The target is photosystem I assembly protein Ycf3 from Microcystis aeruginosa.

Target sequence: MAYLNRGVLYYHQQQEPDLALSDYNQAININPREAQAYANRGVLYYYRQEREKAIRDLRQAAELFRQQGDAFYEEIMKVLRELGAV

Starting binder: SKKPEEIMEEMFKEFKELIEDLKEAIKNGNLSPDIILRFLLRLMLLYFRFRMEGGGDDSEFTKVIYRIMKRLFKILIKLLKKIQ

Predicted starting complex, target first:
């Protein structure tokens, strides 16, 4: 089971953002090209008031989705535009 | 630039499209863990955009999104146990 799955559960169901952050970090450490892990961590960073880290992660997710031909590229770009980061 | 009500209308349209995609996946028996994670990400990003536009955490839209996410989490957990 991927750390990504557990991190999402920690964040949304159990409201444990520190544990979610730890799992997202581990998911990225295991697979640095896991675009979804960056997207989830970016959103978490934004809610923690760490805007610059949030934007950095969301940009990385967008670039990975673009390289992978994944339609989520457009979804992340919508978020980045609303943040004023594109 | 778009007005807030136009952005909200676009988000509601995107939500309806998500629900139709989810209904189709259920009908076809196509709810693998990877597909559920992608639906969860779509819901999270849509909720995130809703909140950035000033949407309330206690709104009916937020409550519906949260309910769907909880059901998807339950299905994901059951599927992961069966795979093991």
């Amino acid at each position: 089971m991927a750390y990504l799955n557990r991190g999402v559960l920690y964040y949304h169901q159990q409201q444990e953002p520190d544990l979610a952050l730890s799992d997202y970090n581990q998911a990225i450490n295991i697979n640095p090209r896991e675009a979804q892990a960056y997207a989830n961590r970016g959103v978490l960073y934004y809610y923690r008031q760490e805007r610059e880290k949030a934007i950095r992660d969301l940009r990385q997710a967008a670039e990975l989705f673009r390289q992978q031909g994944d339609a989520f590229y457009e979804e992340i770009m919508k978020v980045l535009r609303e943040l004023g980061a594109v | 630039s778009k007005k807030p009500e136009e952005i909200m209308e676009e988000m509601f349209k995107e939500f309806k499209e998500l629900i139709e995609d989810l209904k189709e996946a259920i009908k076809n028996g196509n709810l693998s863990p990877d597909i559920i994670l992608r639906f969860l990400l779509r819901l999270m990003l849509l909720y995130f955009r809703f909140r950035m536009e000033g949407g309330g955490d206690d709104s009916e839209f937020t409550k519906v999104i949260y309910r769907i996410m909880k059901r998807l989490f339950k299905i994901l957990i059951k599927l992961l146990k069966k795979i093991q």

All structures and changes in binding described here are computed predictions, not measurements.

## Mutant 1: R51→A

Problem: R51, on the binder's second helix, only grazes target Y47. What does R51→A do to the starting design?

Solution: Predicted affinity is higher, and A51 is kept. Alanine also just grazes target Y47, but contacts shift elsewhere: binder L45 gains target F72, for example, while binder F48 loses target V43. Removing a long, little-used side chain may let the helix settle differently.

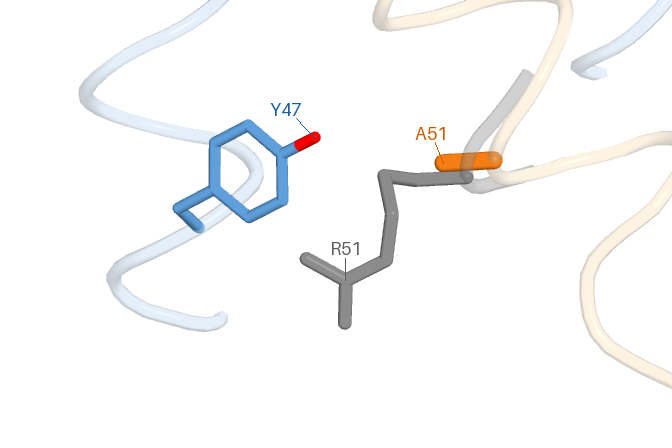
R51→A beside target Y47, with the old side chain in gray, the new one in orange and the target in blue. Here and below, any dashes link polar atoms that lie close in one sampled model; the description keeps to bonds found in a majority of the models.

## Mutant 2: M52→I

Problem: Binder M52, on helix 2, rests against target E82 and L83. How does M52→I compare with the best design so far?

Solution: The modelled interface improves, and I52 is carried forward. Isoleucine touches the same residues, and binder F48 regains target V43. A stiffer hydrophobic side chain may fill this site with less loss of flexibility.

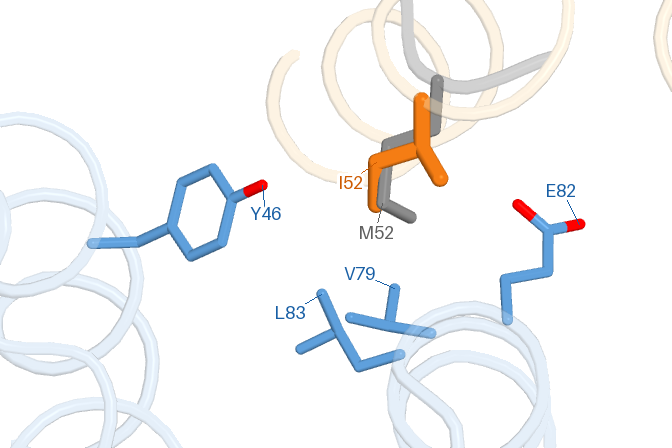
M52→I with target Y46, V79, E82 and L83.

## Mutant 3: Y66→K

Problem: Binder Y66, on helix 3, has no consistent contact with the target. Does Y66→K matter?

Solution: The replacement is predicted to be advantageous and is kept. Lysine makes no lasting contact either, so the contacts do not explain the gain.

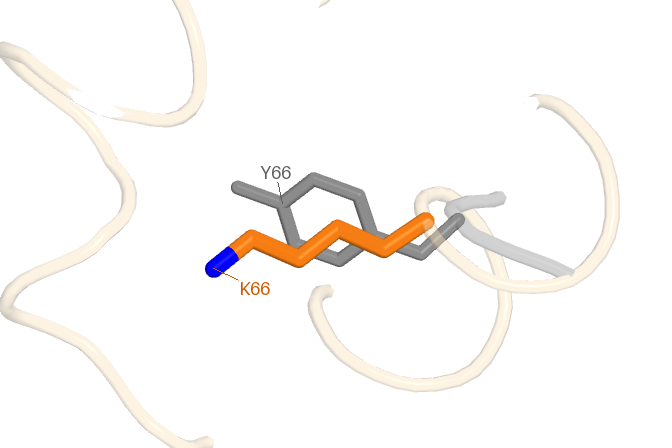
Y66→K, with no target residue near enough to draw.

## Mutant 4: L41→A

Problem: Binder L41, on helix 2, nestles against target Q36, A39 and F72. What follows from L41→A?

Solution: Predicted affinity is lower, so L41 stays. Alanine reaches target Q36 and F72 but not A39, and binder L37, L45 and F48 also lose some packing. This site probably needs more bulk than a methyl group supplies.

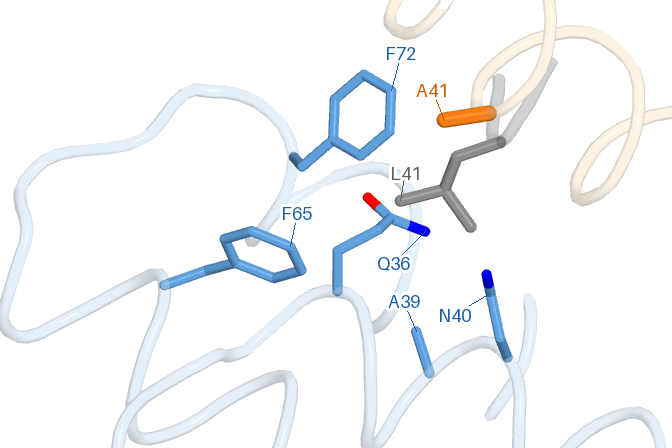
L41→A among target Q36, A39, N40, F65 and F72.

## Mutant 5: L45→I

Problem: Binder L45, on helix 2, covers the hydrophobic target residues F72, I76 and V79. How does its isomer fare in L45→I?

Solution: The modelled interface deteriorates, and leucine is retained. Isoleucine keeps target F72 and I76 but misses V79, while binder L41 loses target A39. Branching closer to the backbone seems to fit this patch less well, despite similar hydrophobicity.

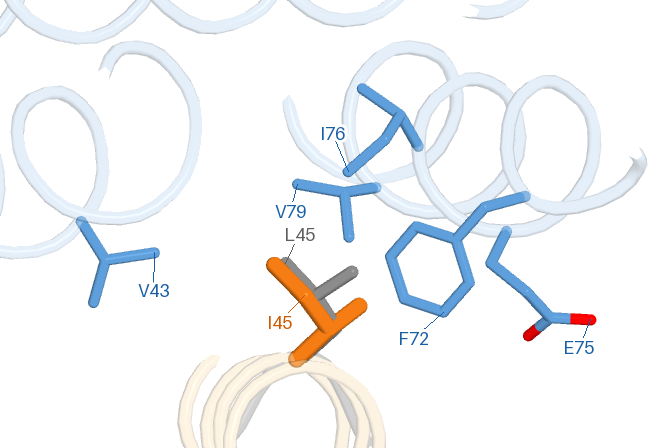
L45→I facing target V43, F72, E75, I76 and V79.

## Mutant 6: M44→K, L45→Q, R49→D

Problem: On binder helix 2, M44 touches target H12, N40 and V43, and L45 touches target F72, I76 and V79. Binder R49 lies along target K78 and V79 and forms a salt bridge with E82. What happens with M44→K, L45→Q and R49→D together?

Solution: The combination is predicted to be severely damaging and is dropped. The mutant cannot be placed reliably on the target, so its contacts are unknown. Putting polar groups on a hydrophobic surface and an acid near target E82 could both be costly, but no single replacement can be blamed.

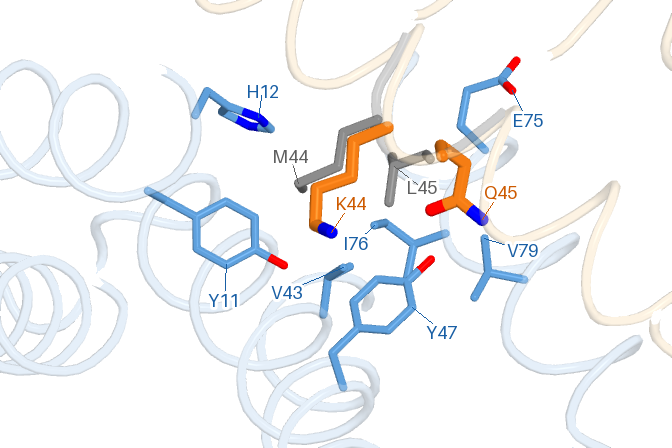
L45→Q and M44→K superimposed on the earlier design's pose, near target H12, V43, I76 and V79.

## Mutant 7: L37→Q

Problem: Binder L37, early in helix 2, leans on target N5 and V8. What is the effect of L37→Q?

Solution: It is expected to hurt, and L37 remains. Glutamine touches target L4 and hydrogen-bonds to N5 but leaves V8, while binder L80 loses target L9. The hydrogen bond apparently does not repay the lost nonpolar packing.

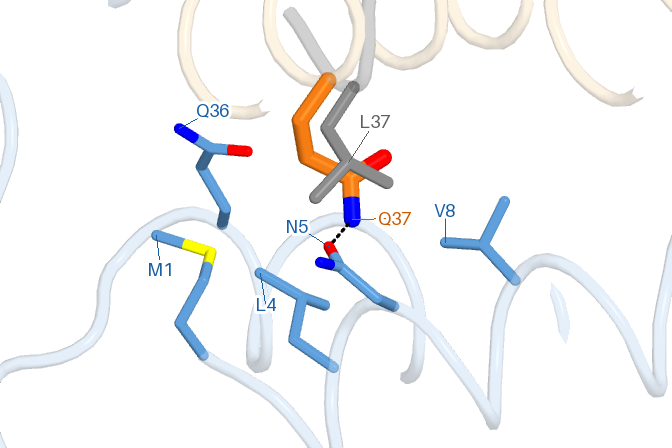
L37→Q with target M1, L4, N5, V8 and Q36.

## Mutant 8: R38→E

Problem: Binder R38, on helix 2, forms a salt bridge with target D70 and lies against F72. What does reversing the charge with R38→E do?

Solution: Predicted affinity is far lower, so R38 stays. No trustworthy bound arrangement emerges. The likely cause is that attraction to target D70 becomes repulsion, perhaps compounded by losing arginine's contact with the aromatic ring.

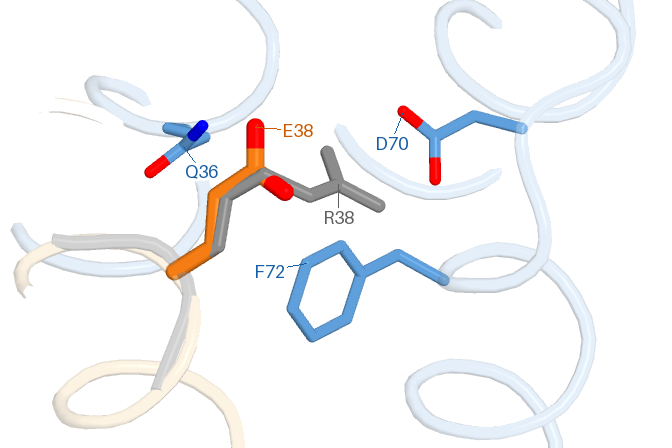
R38→E superimposed on the earlier design's pose, with target Q36, D70 and F72.

## Mutant 9: L80→N

Problem: Binder L80, late in helix 3, contacts target N5 and L9. How does L80→N fare?

Solution: The replacement is predicted to be damaging and is set aside. Asparagine only brushes target N5 and loses L9, and packing shifts along binder helix 2. A short, polar side chain is probably a poor partner for the target's leucine.

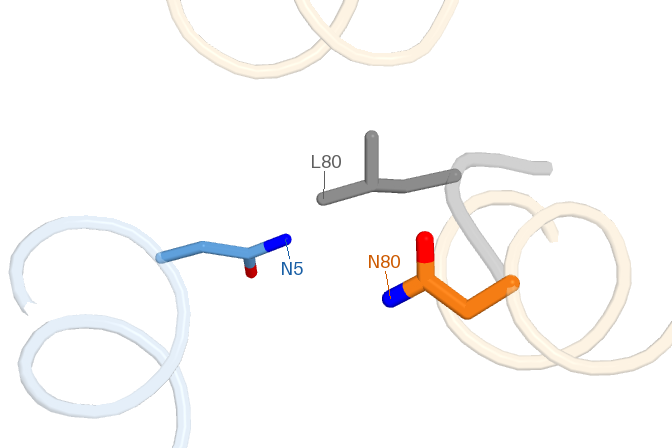
L80→N near target N5, with the old binder overlaid on the new pose.

## Mutant 10: E14→D, E53→D, L80→Y

Problem: Binder E14, on helix 1, pairs with target K78 near the like-charged E75. Binder E53, on helix 2, sits near target E82, and binder L80 touches target N5 and L9. What results from E14→D, E53→D and L80→Y?

Solution: The set is predicted to be tolerated, leaving the best design so far unchanged. Both aspartates keep the same charged neighbours, and binder Y80 hydrogen-bonds to target N5 while still covering L9. The ring may stand in for leucine, although opposing effects could be cancelling.

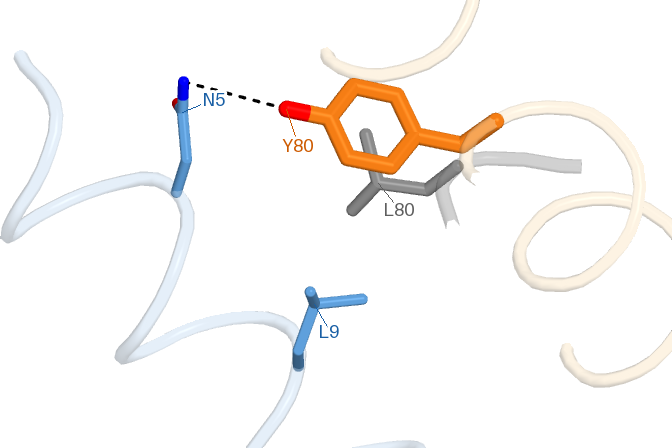
L80→Y beside target N5 and L9.

## Mutant 11: L80→E

Problem: Binder position 80 still holds leucine, against target N5 and L9. What does L80→E bring?

Solution: The modelled interface deteriorates, so L80 is retained. Glutamate hydrogen-bonds to target N5 but gives up L9, and binder I77 loses target H12 and Q13. Taken with asparagine and tyrosine, this suggests that covering target L9 matters more than bonding to N5.

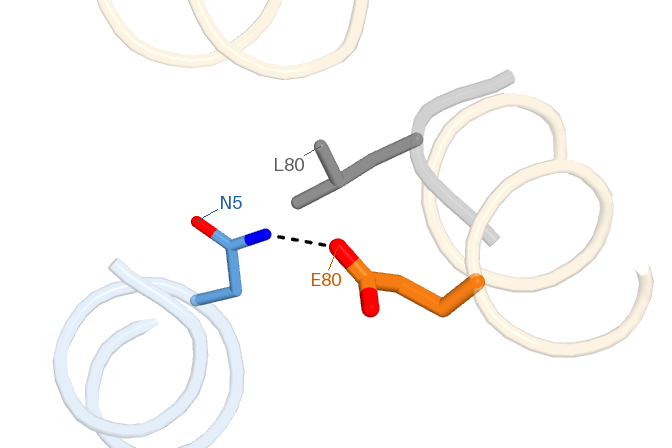
L80→E near target N5, with the old binder overlaid on the new pose.

## Mutant 12: L37→A

Problem: Binder L37 meets target N5 and V8. How does L37→A compare with the best design so far?

Solution: Predicted affinity is lower, and alanine is not adopted. It makes only glancing contact with target N5 and Q36. Since glutamine also falls short, this position seems to need both reach and nonpolar character.

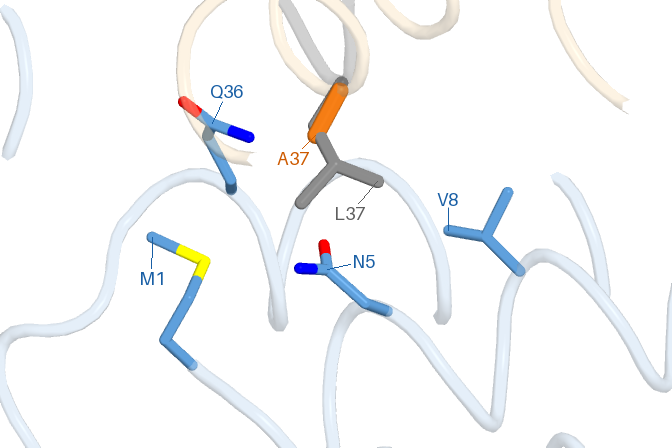
L37→A with target M1, N5, V8 and Q36.

## Mutant 13: L41→Y, Y47→I, I77→H

Problem: Binder L41 touches target Q36, A39 and F72, and binder Y47, also on helix 2, skims the target's own Y47. Binder I77, on helix 3, meets target L9, H12 and Q13. What do L41→Y, Y47→I and I77→H do together?

Solution: Predicted affinity is about the same, and none is carried forward. Binder Y41 contacts target V8, Q36 and F72, binder I47 remains peripheral, and binder H77 has no steady partner. Unlike alanine, tyrosine preserves bulk at position 41, and new contacts, such as binder M69 with target H12, may offset the losses.

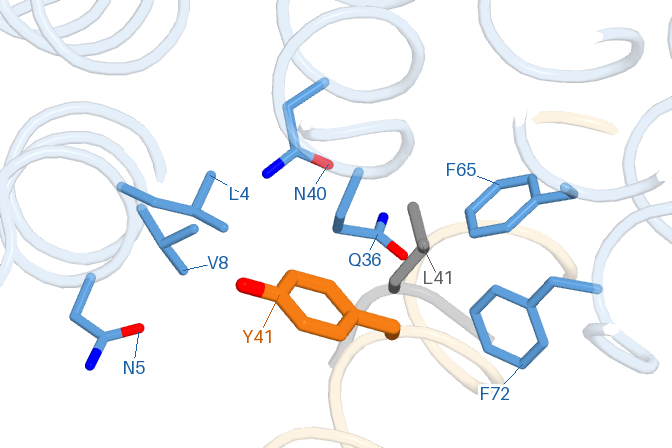
L41→Y among target residues including V8, Q36, N40, F65 and F72.

## Mutant 14: F48→V

Problem: Binder F48, on helix 2, spans target V43, Y46, Y47, V79 and L83. What is the effect of F48→V?

Solution: It is expected to help, and V48 is kept. Valine retains target V43, Y46 and Y47, while binder Y47 now settles against target Y47 and binder I52 reaches target Y46. The smaller side chain may let its neighbours approach more closely, outweighing the contacts it gives up.

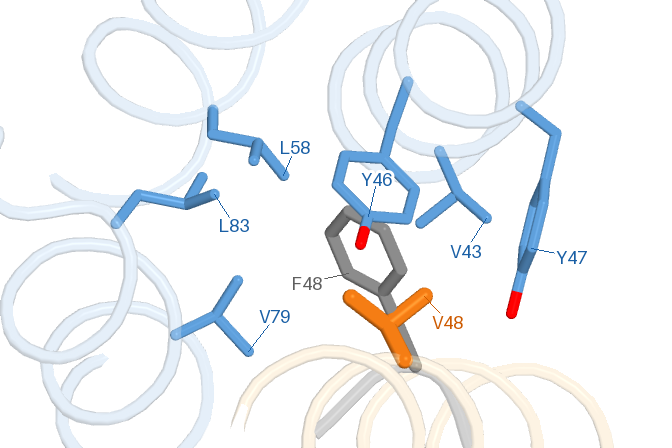
F48→V with target V43, Y46, Y47, L58, V79 and L83.

## Mutant 15: M11→T, Y47→D, F73→V

Problem: Binder M11, on helix 1, has no regular target partner. Binder Y47 rests on target Y47, and binder F73, on helix 3, on target H12. What happens with M11→T, Y47→D and F73→V?

Solution: The modelled interface improves, and all three are kept. Binder D47 makes hydrogen bonds to target Y47, including through backbone. Binder T11 grazes target E82, binder V73 keeps target H12, and binder R42 gains a salt bridge with target E75. The new polar contacts plausibly contribute, but the replacements' individual effects cannot be separated.

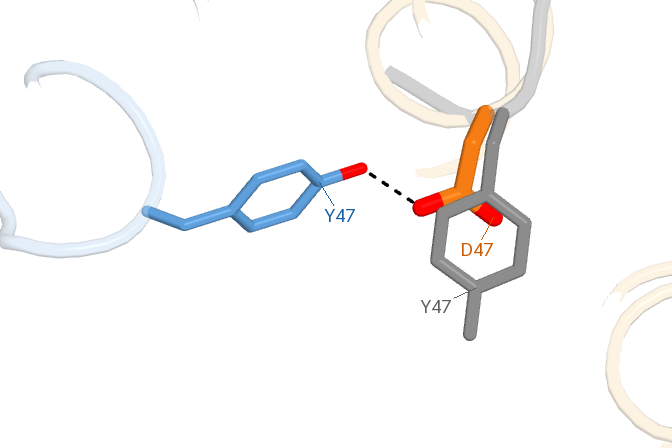
Binder Y47→D beside target Y47.

## Mutant 16: D47→E

Problem: Binder D47 is hydrogen-bonded to target Y47. Does lengthening it with D47→E make a difference?

Solution: The replacement is predicted to be tolerated without clear gain, so D47 stays. Glutamate hydrogen-bonds to target Y47 and lies against it, but the backbone hydrogen bonds linking binder positions 47 and 48 to that tyrosine disappear. Added packing may balance that loss.

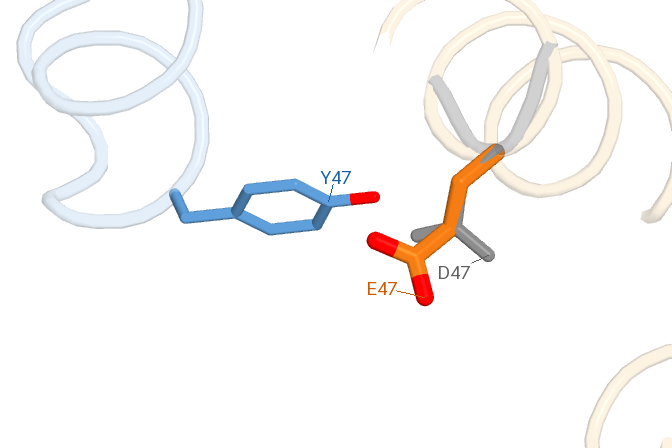
Binder D47→E beside target Y47.

## What this target wants

The best design overall is mutant 15, with far higher predicted affinity than the start. It carries M11→T, Y47→D, F48→V, R51→A, M52→I, Y66→K and F73→V.

Final binder: SKKPEEIMEETFKEFKELIEDLKEAIKNGNLSPDIILRFLLRLMLLDVRFAIEGGGDDSEFTKVIKRIMKRLVKILIKLLKKIQ

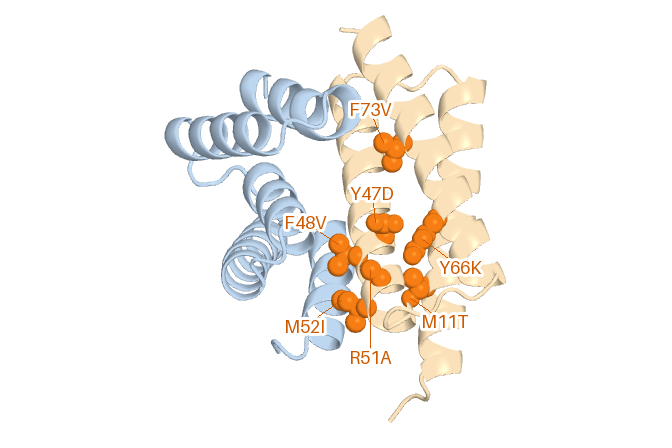
The final complex, with the target pale blue, the binder pale orange and side chains that differ from the start as orange spheres.

The predictions favor a hydrophobic face on binder helix 2: leucine at 37 against target V8, a bulky residue at 41 against target Q36 and F72, and leucine at 45 across target F72, I76 and V79. Binder M44 belongs to this face but is never tested alone. Farther along, they favor compact side chains, with valine at 48, alanine at 51 and isoleucine at 52. On helix 3, position 80 does best with enough nonpolar surface to cover target L9.

Around this core, the favored design pairs binder R38 with target D70. It also has salt bridges from binder E14, R42 and R49 to target K78, E75 and E82 respectively, and accepts either acid at 47 as a hydrogen-bonding partner for target Y47.

The predictions argue most strongly against reversing the charge at binder position 38, or making 44 and 45 polar while turning 49 acidic. They also disfavor alanine at 37 or 41, glutamine at 37, isoleucine at 45, and asparagine or glutamate at 80.